The target is a winged helix-turn-helix transcriptional regulator from Belliella kenyensis. Its site combines aromatic side chains on helices with a loop near the N-terminus and the strand and tail at the C-terminus.

Target sequence: MKSNHGHFKIQSNWISYNDTQKKILQHLFYHNQATISELVEVTGINDKTVRLYLNQFIDNEKVIDRLSDKQRDKNAKYAFKKL

The binder is a 126-residue nanobody, numbered sequentially rather than by an antibody scheme.

Starting design: QVQLQESGGGLVMTGGSLRLSCAVSGRTSSILAVAWFRQAPGKEREFVSGMFWNVVFAYSADSVKDRFTISRDKTKNTVYLQMNSLKPEDTAVYYCAAKRKGRDPFDFSLSAYDYWGQGTQVTVSS

Predicted starting complex, target first:
């Protein structure tokens, strides 16, 4: 999917996000990046659910990037896309 | 320290489109987020759409999310509000607002924004 350079469109879902989804986004904003393990620790939610929400932010919302060259990297970092 | 100036308001027919601009100047390195608010006659000022200054994240109020798009020109420090499929109930003064670093990025209430423009009138006629 192509997006405009310097312009972006986002789904307006903040109000409907649950507390875990909000904690993930808040943590990534304040700390710039995090691994799955760090997000599990911060949210108290299992690894599978954290991965699900991150994939939604990556694939559906298109606001998060996965920072890793490897397909299966438990140390991969996740961060907001930079403008 | 930060100055905001809206432009692009005017009179438009129902179903029409309009693009508002917010020129941001001054100490822009201190800005966390920018948003558009609007105030219709006799109503409270309300959040319309907002975005973070340096990362991809924006959201819009449910009433406008299918019709309005917020964006930023990185080269001009200008924030836009593209308004499509305009309705008479979109008639309002539209304000650009900015939030300084140190604020809660996910607090979208009026009190969370530190700098305000003077507003631009949008009038949607039948």
């Amino acid at each position: 999917m192509k997006s405009n350079h310097g312009h972006f469109k986002i789904q307006s879902n903040w109000i409907s996000y649950n507390d875990t989804q909000k904690k993930i986004l808040q943590h990534l904003f304040y700390h710039n990046q995090a691994t799955i393990s760090e997000l599990v620790e911060v949210t108290g939610i299992n690894d599978k659910t954290v991965r699900l929400y991150l994939n939604q932010f990556i694939d559906n919302e298109k606001v998060i990037d996965r920072l890793s060259d490897k397909q299966r990297d438990k140390n991969a970092k996740y961060a907001f896309k930079k403008l | 320290q930060v100055q905001l100036q809206e432009s692009g308001g005017g009179l438009v027919m129902t179903g029409g489109s309009l693009r508002l601009s917010c020129a941001v100047s001054g100490r822009t390195s201190s800005i966390l987020a920018v948003a558009w608010f609007r105030q219709a006659p006799g109503k409270e000022r309300e959040f319309v759409s907002g975005m973070f200054w340096n990362v991809v994240f924006a959201y819009s109020a449910d009433s406008v999310k299918d019709r309005f798009t917020i964006s930023r020109d990185k080269t001009k420090n200008t924030v836009y509000l593209q308004m499509n499929s305009l309705k008479p109930e979109d008639t309002a003064v539209y304000y650009c607002a900015a939030k300084r670093k140190g604020r809660d990025p996910f607090d979208f209430s009026l009190s969370a924004y530190d700098y305000w423009g003077q507003g631009t009138q949008v009038t949607v006629s039948s």

Every structure and binding verdict here comes from computation, not experiment.

## Round 1: A58S, D104E

Binder A58, in CDR2, rests against target I10, while D104, in CDR3, only grazes target Y30. Carrying A58S and D104E, the nanobody is predicted to bind more strongly, and both changes are kept.

S58 hydrogen-bonds to the I10 backbone and E104 to Y30. The added hydroxyl and the longer reach could each help, but we cannot separate them.

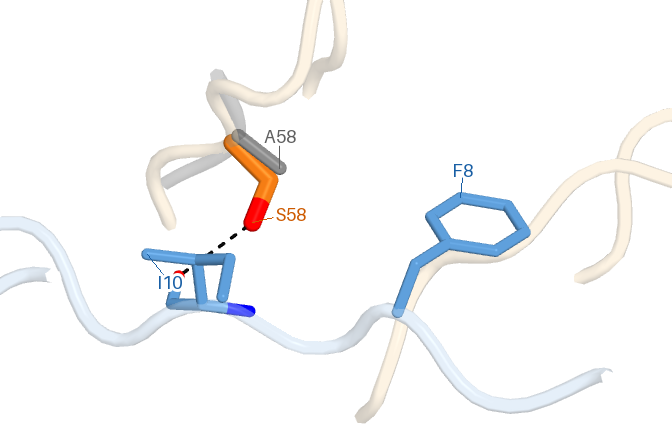
A58S beside target F8 and I10, with the old side chain gray, the new one orange and target residues blue. Only one of the repeated predictions is pictured each time, with dashes for its possible hydrogen bonds; the text counts only contacts that most of the models share.

## Round 2: L32K

L32, in CDR1, lies against target F29. With L32K, the modelled grip is worse than in the best design so far, so leucine stays.

Lysine still touches F29, but holding a charge beside that hydrophobic ring may be costly.

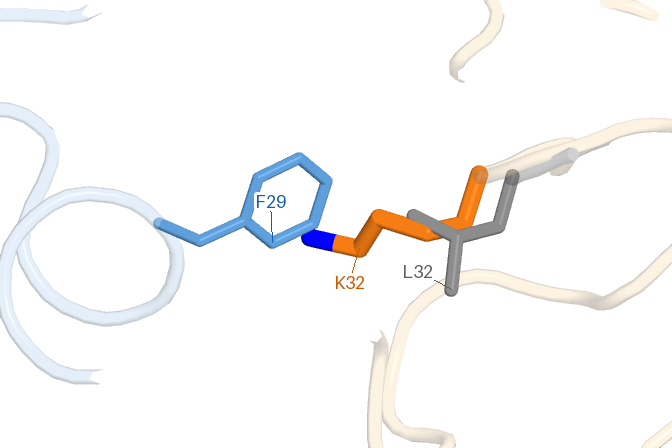
L32K next to target F29.

## Round 3: V56A, S58E, E104Y

V56, in CDR2, touches target I10, K81 and L83 and pairs backbones with K81. Binder S58 and E104 hydrogen-bond to target I10 and Y30, respectively. Together, V56A, S58E and E104Y strongly disfavor predicted binding and are dropped.

The binder shifts. A56 loses I10, E58 finds no lasting partner, and Y104 bonds to target Q26 instead. Losing both links to I10 may be part of the cost.

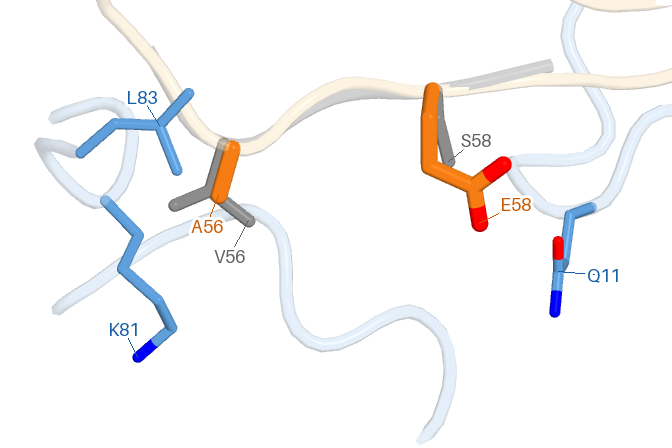
V56A and S58E near target Q11, K81 and L83, with the old binder laid onto the new pose.

## Round 4: L32N

L32N puts a neutral amide in place of the leucine against target F29. The modelled interaction keeps about the strength of the best design so far, and the change is not adopted.

N32 still meets F29. Polarity seems tolerable here, which suggests that lysine's problem is charge or length.

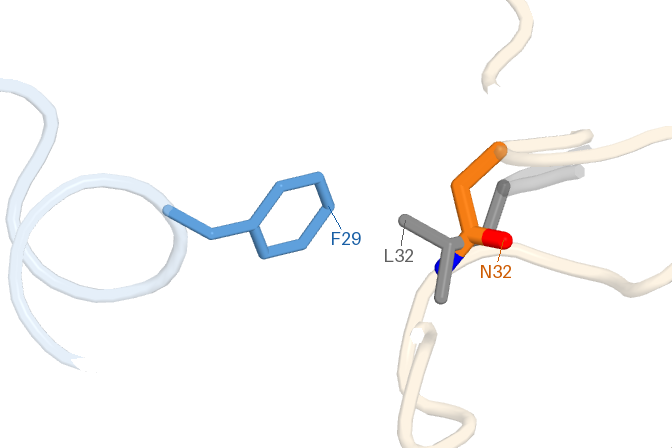
L32N next to target F29.

## Round 5: Y59E, F106Y, F108H

Y59, in CDR2, covers target W14 and I15. In CDR3, F106 nestles among target W14, L25, Q26 and F29, and F108 leans on W14. The combination of Y59E, F106Y and F108H is predicted to weaken binding and is set aside.

E59 touches target N13 and bonds to the W14 backbone. Y106 bonds to the L25 backbone but loses Q26 and F29, and H108 disengages. The new hydrogen bonds apparently do not repay the lost packing.

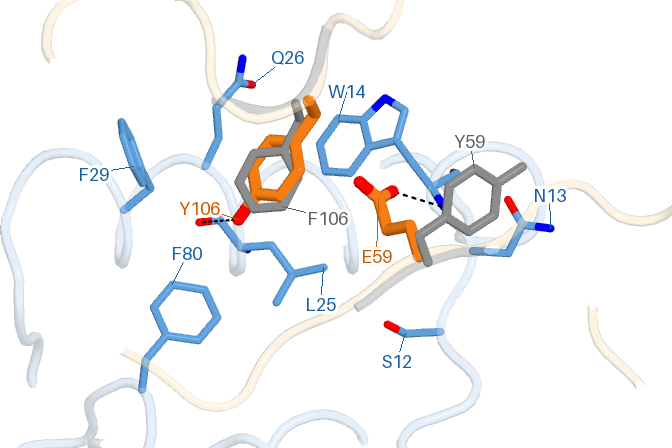
F106Y and Y59E among target N13, W14, L25, Q26 and F29.

## Round 6: W53M

W53, in CDR2, only brushes target L83. In a word, the prediction for W53M is worse, so tryptophan stays.

Methionine brushes L83 too, while binder K74 loses its hydrogen bond to the L83 backbone. The direct contacts explain little; perhaps the large ring supports the loop's shape.

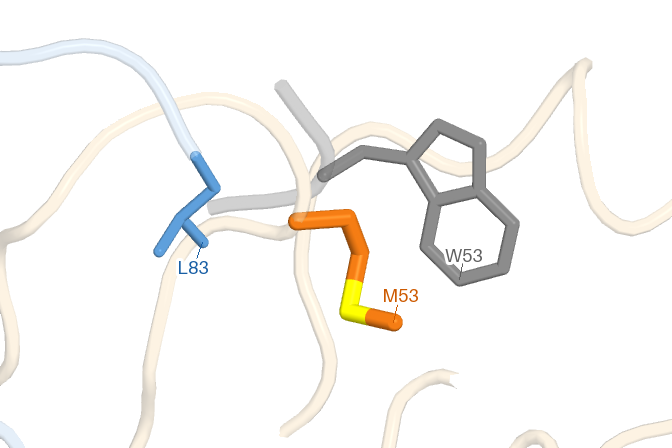
W53M near target L83.

## Round 7: M51Q, F52N, Y59R

Within CDR2, M51 grazes target L83, F52 meets target F29, and Y59 covers target W14 and I15. Carrying M51Q, F52N and Y59R, the nanobody is expected to bind far more weakly, and none is kept.

The variant cannot be placed reliably on the target. Making three largely hydrophobic positions polar or charged plausibly removes too much packing, though I cannot single one out.

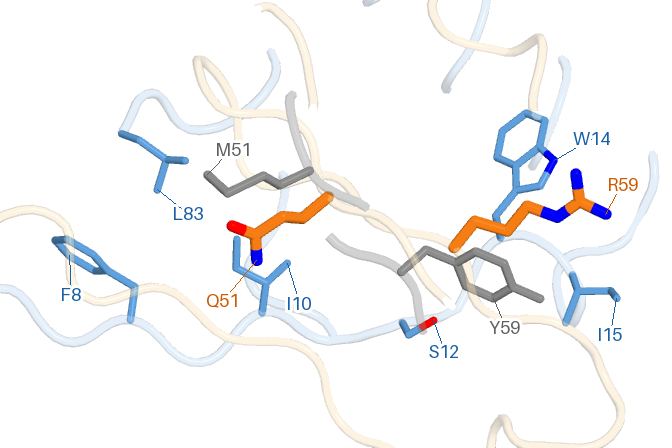
Y59R and M51Q with target F8, I10, W14, I15 and L83.

## Round 8: V55N, F108L

V55, in CDR2, sits on target F80, and binder F108 on target W14. With V55N and F108L, the predicted grip is far worse, and the pair is discarded.

No trustworthy arrangement of the complex emerges. Both changes alter a nonpolar partner of a target ring, so either could be responsible.

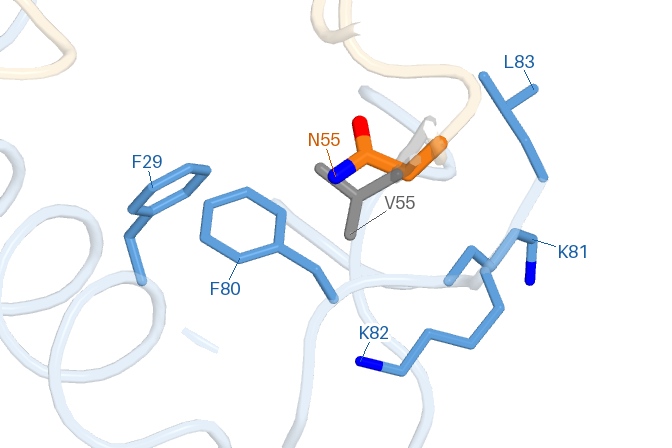
V55N near target F29, F80 and K81, with the variant laid onto the earlier design's pose.

## Round 9: F108I

F108I alone replaces the ring against target W14 with a branched aliphatic side chain. This change disfavors binding in the model, so phenylalanine stays.

I108 makes no stable contact and the binder shifts, bringing its F57 onto target L25. Isoleucine probably lacks the reach or flat face to engage W14.

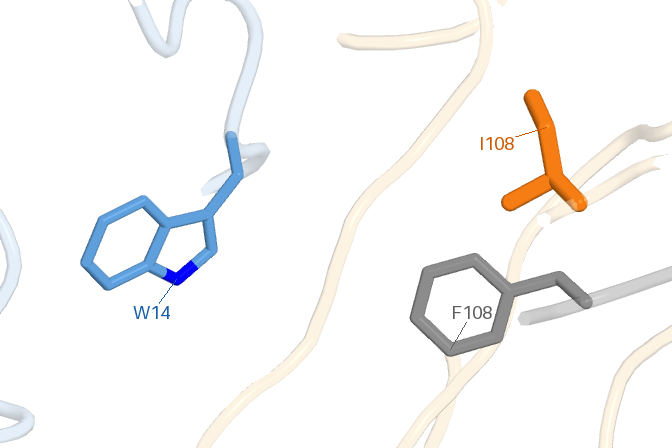
F108I beside target W14.

## Round 10: S58G, P105N, F108A

Binder S58 bonds to the target's I10 backbone, P105 in CDR3 lies across target F29 and Y30, and F108 meets target W14. The modelled interaction of the S58G, P105N and F108A variant loses a great deal of strength, and the best design so far stands.

G58 makes a backbone hydrogen bond to target S12, and N105 retains both rings. A108 loses W14, however, and binder F106 loses target L25. New framework hydrogen bonds to the target do not compensate. Adding glycine and removing proline may also loosen the loops.

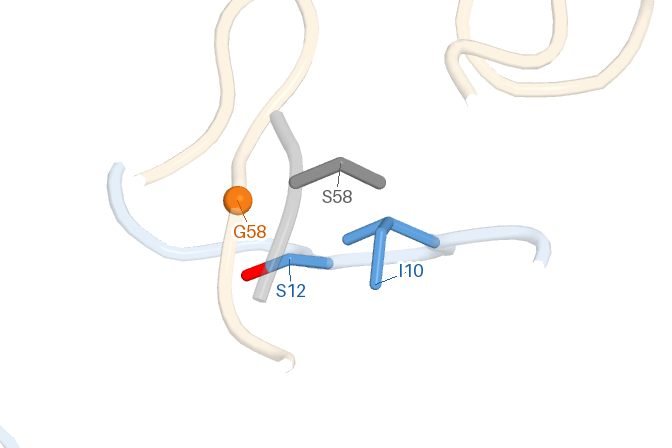
S58G beside target I10 and S12.

## Round 11: V56A

V56A, now on its own, trims the valine that touches target I10, K81 and L83. It is predicted to weaken binding and is not kept.

Alanine preserves the backbone pairing and the contacts with K81 and L83 but no longer reaches I10, so valine's extra carbons probably supply useful packing. The larger loss in round 3 suggests that the accompanying changes there add a cost.

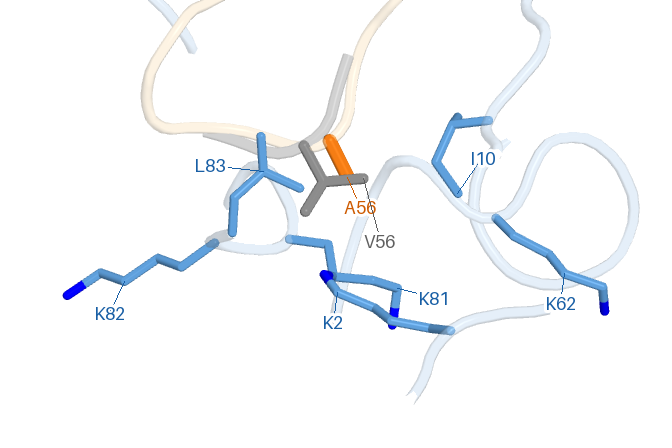
V56A among target I10, K62, K81 and L83.

## Round 12: F52L

F52 sets its ring against target F29. If I have to sum up the prediction for F52L in a word, it is better, and leucine joins the best design so far.

L52 keeps the F29 contact, and binder K74 now rests on target L83. That K74 contact also appears in losing variants, so a more comfortable fit of the smaller hydrophobe seems the likelier reason.

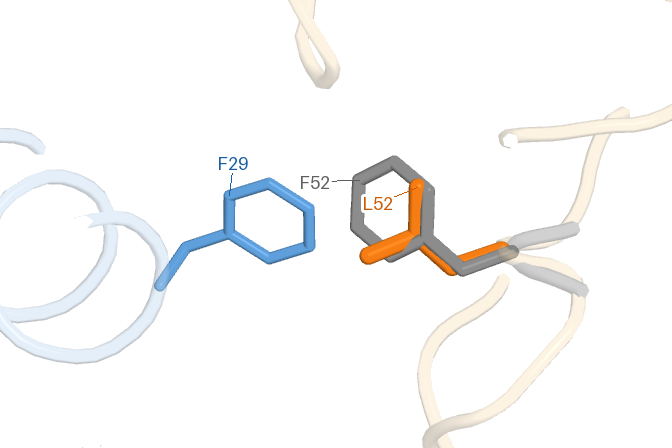
F52L against target F29.

## Round 13: Y59F, F106Y

Y59F removes a hydroxyl from the ring on target W14 and I15, while F106Y adds one to the ring among target W14, L25, Q26 and F29. Carrying both, the nanobody is predicted to be a far weaker binder, and neither is kept.

F59 only skims target N13 and W14. Y106 again bonds to the L25 backbone, but loses packing with L25 and F29. Binder S58 and S60 also lose hydrogen bonds to target S12 and Q11. One or both positions seem to need a more exact fit than just any aromatic ring.

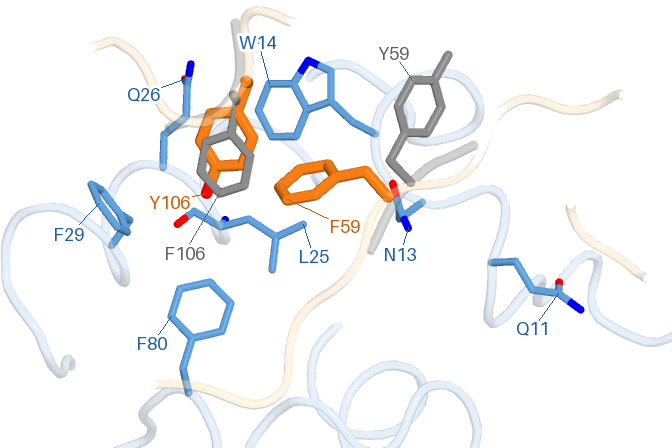
F106Y and Y59F among target N13, W14, L25, Q26 and F29.

## Round 14: L32V, S58A, F108L

Binder L32 touches target F29, S58 bonds to the backbone at target I10 and S12, and F108 meets target W14. With L32V, S58A and F108L, the computed grip is worse, and all are dropped.

V32 keeps F29. A58 holds on to S12 but trades the I10 hydrogen bond for simple packing, and L108 loses W14. The missing hydroxyl and the missing ring are both plausible causes.

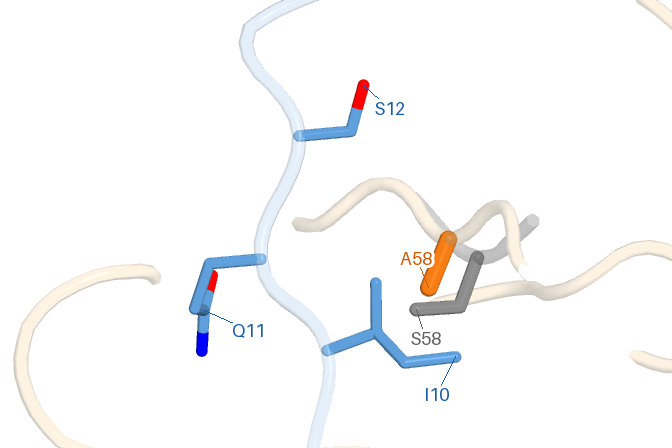
S58A beside target I10, Q11 and S12.

## Round 15: T28I, L32N, Y113M

T28 in CDR1 and Y113 in CDR3 have no persistent target contact, while L32 touches target F29. Together, T28I, L32N and Y113M favor predicted binding, and all are carried forward.

None of the new side chains engages the target steadily. Binder Y59 gains target S12, while F108 slips off target W14. These contacts do not explain the gain, which may come indirectly from loop shape.

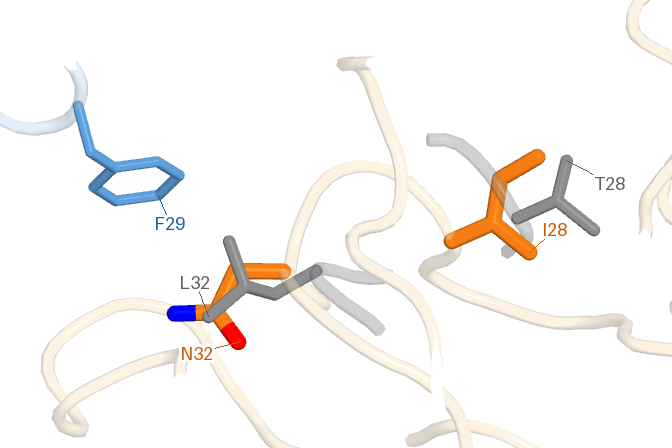
L32N and T28I with target F29.

## Round 16: L52F, S58Y, R103F

Binder L52 touches target F29, S58 pairs backbones with target S12, and R103 in CDR3 grazes target Y30. The computed interaction of the L52F, S58Y and R103F variant loses much strength against the best design so far, which stands.

F52 and F103 largely repeat the old contacts. Y58 still has a backbone hydrogen bond to S12, but the backbone-to-backbone pairing goes, as does the bond from the binder's S60 backbone to target Q11. Tyrosine may crowd this stretch, and undoing F52L probably adds to the loss.

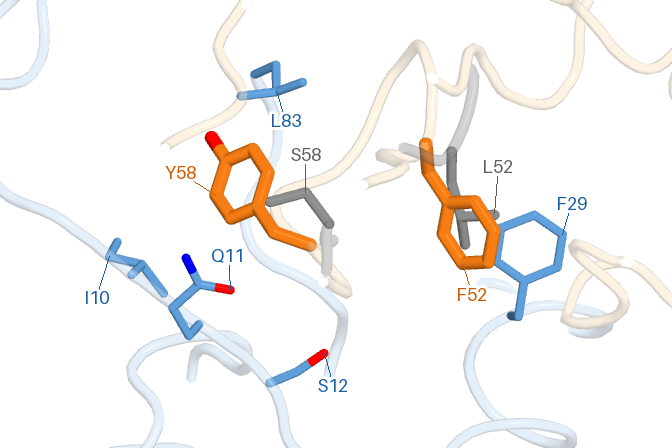
S58Y and L52F with target I10, Q11, S12 and F29.

## Round 17: W53T, F106V

Binder W53 brushes target L83, while F106 is surrounded by target W14, L25, Q26, F29 and F80. W53T with F106V is predicted to weaken binding greatly, and both are rejected.

There is no dependable pose to inspect. Valine is probably too small for the pocket, although round 6 suggests that losing W53 also matters.

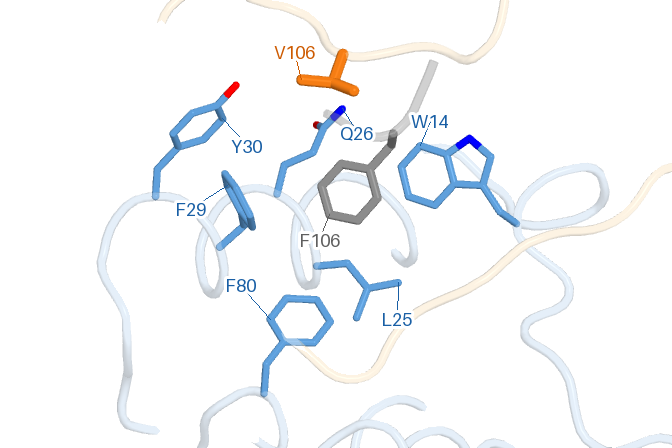
F106V among target W14, L25, Q26, F29 and F80, with the variant laid onto the earlier design's pose.

## The final design

The best design overall comes from round 15. It carries T28I, L32N, F52L, A58S, D104E and Y113M, and is predicted to bind far better than the start.

Final sequence: QVQLQESGGGLVMTGGSLRLSCAVSGRISSINAVAWFRQAPGKEREFVSGMLWNVVFSYSADSVKDRFTISRDKTKNTVYLQMNSLKPEDTAVYYCAAKRKGREPFDFSLSAMDYWGQGTQVTVSS

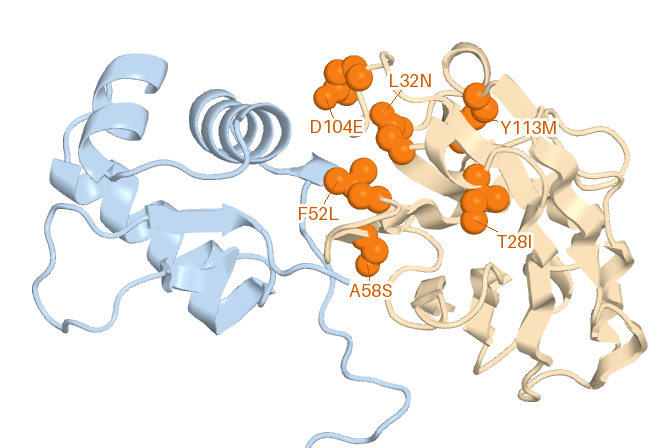
The final complex, with the target pale blue, the binder pale orange and side chains that differ from the start as orange spheres.

## What this target wants

The predictions favor hydrophobic packing on the target's aromatic patch, flanked by backbone hydrogen bonds. Binder F106 fills the pocket formed by target W14, L25, Q26, F29 and F80. Around it, binder L52 and P105 cover target F29, V55 and F57 meet target F80, and Y59 lies on target W14 and I15. Binder N54, V56 and S58 pair backbones with target L83, K81 and S12, respectively, while framework S60, K65 and F68 hydrogen-bond to target Q11.

On the binder, single changes favor leucine over phenylalanine at 52, tryptophan over methionine at 53 and valine over alanine at 56. Combined changes point, less firmly, to valine at 55, serine at 58, tyrosine at 59, proline at 105 and phenylalanine at 106. E104 arrives in a winning pair, but its hydrogen bond is absent from the final interface. Phenylalanine remains the safest choice at 108, since every variant replacing it fares worse, even though its own contact eventually fades.

The predictions argue against lysine at 32, where asparagine is tolerated, against large side chains at 58, and against giving up packing around target W14 and F29 in exchange for a new hydrogen bond.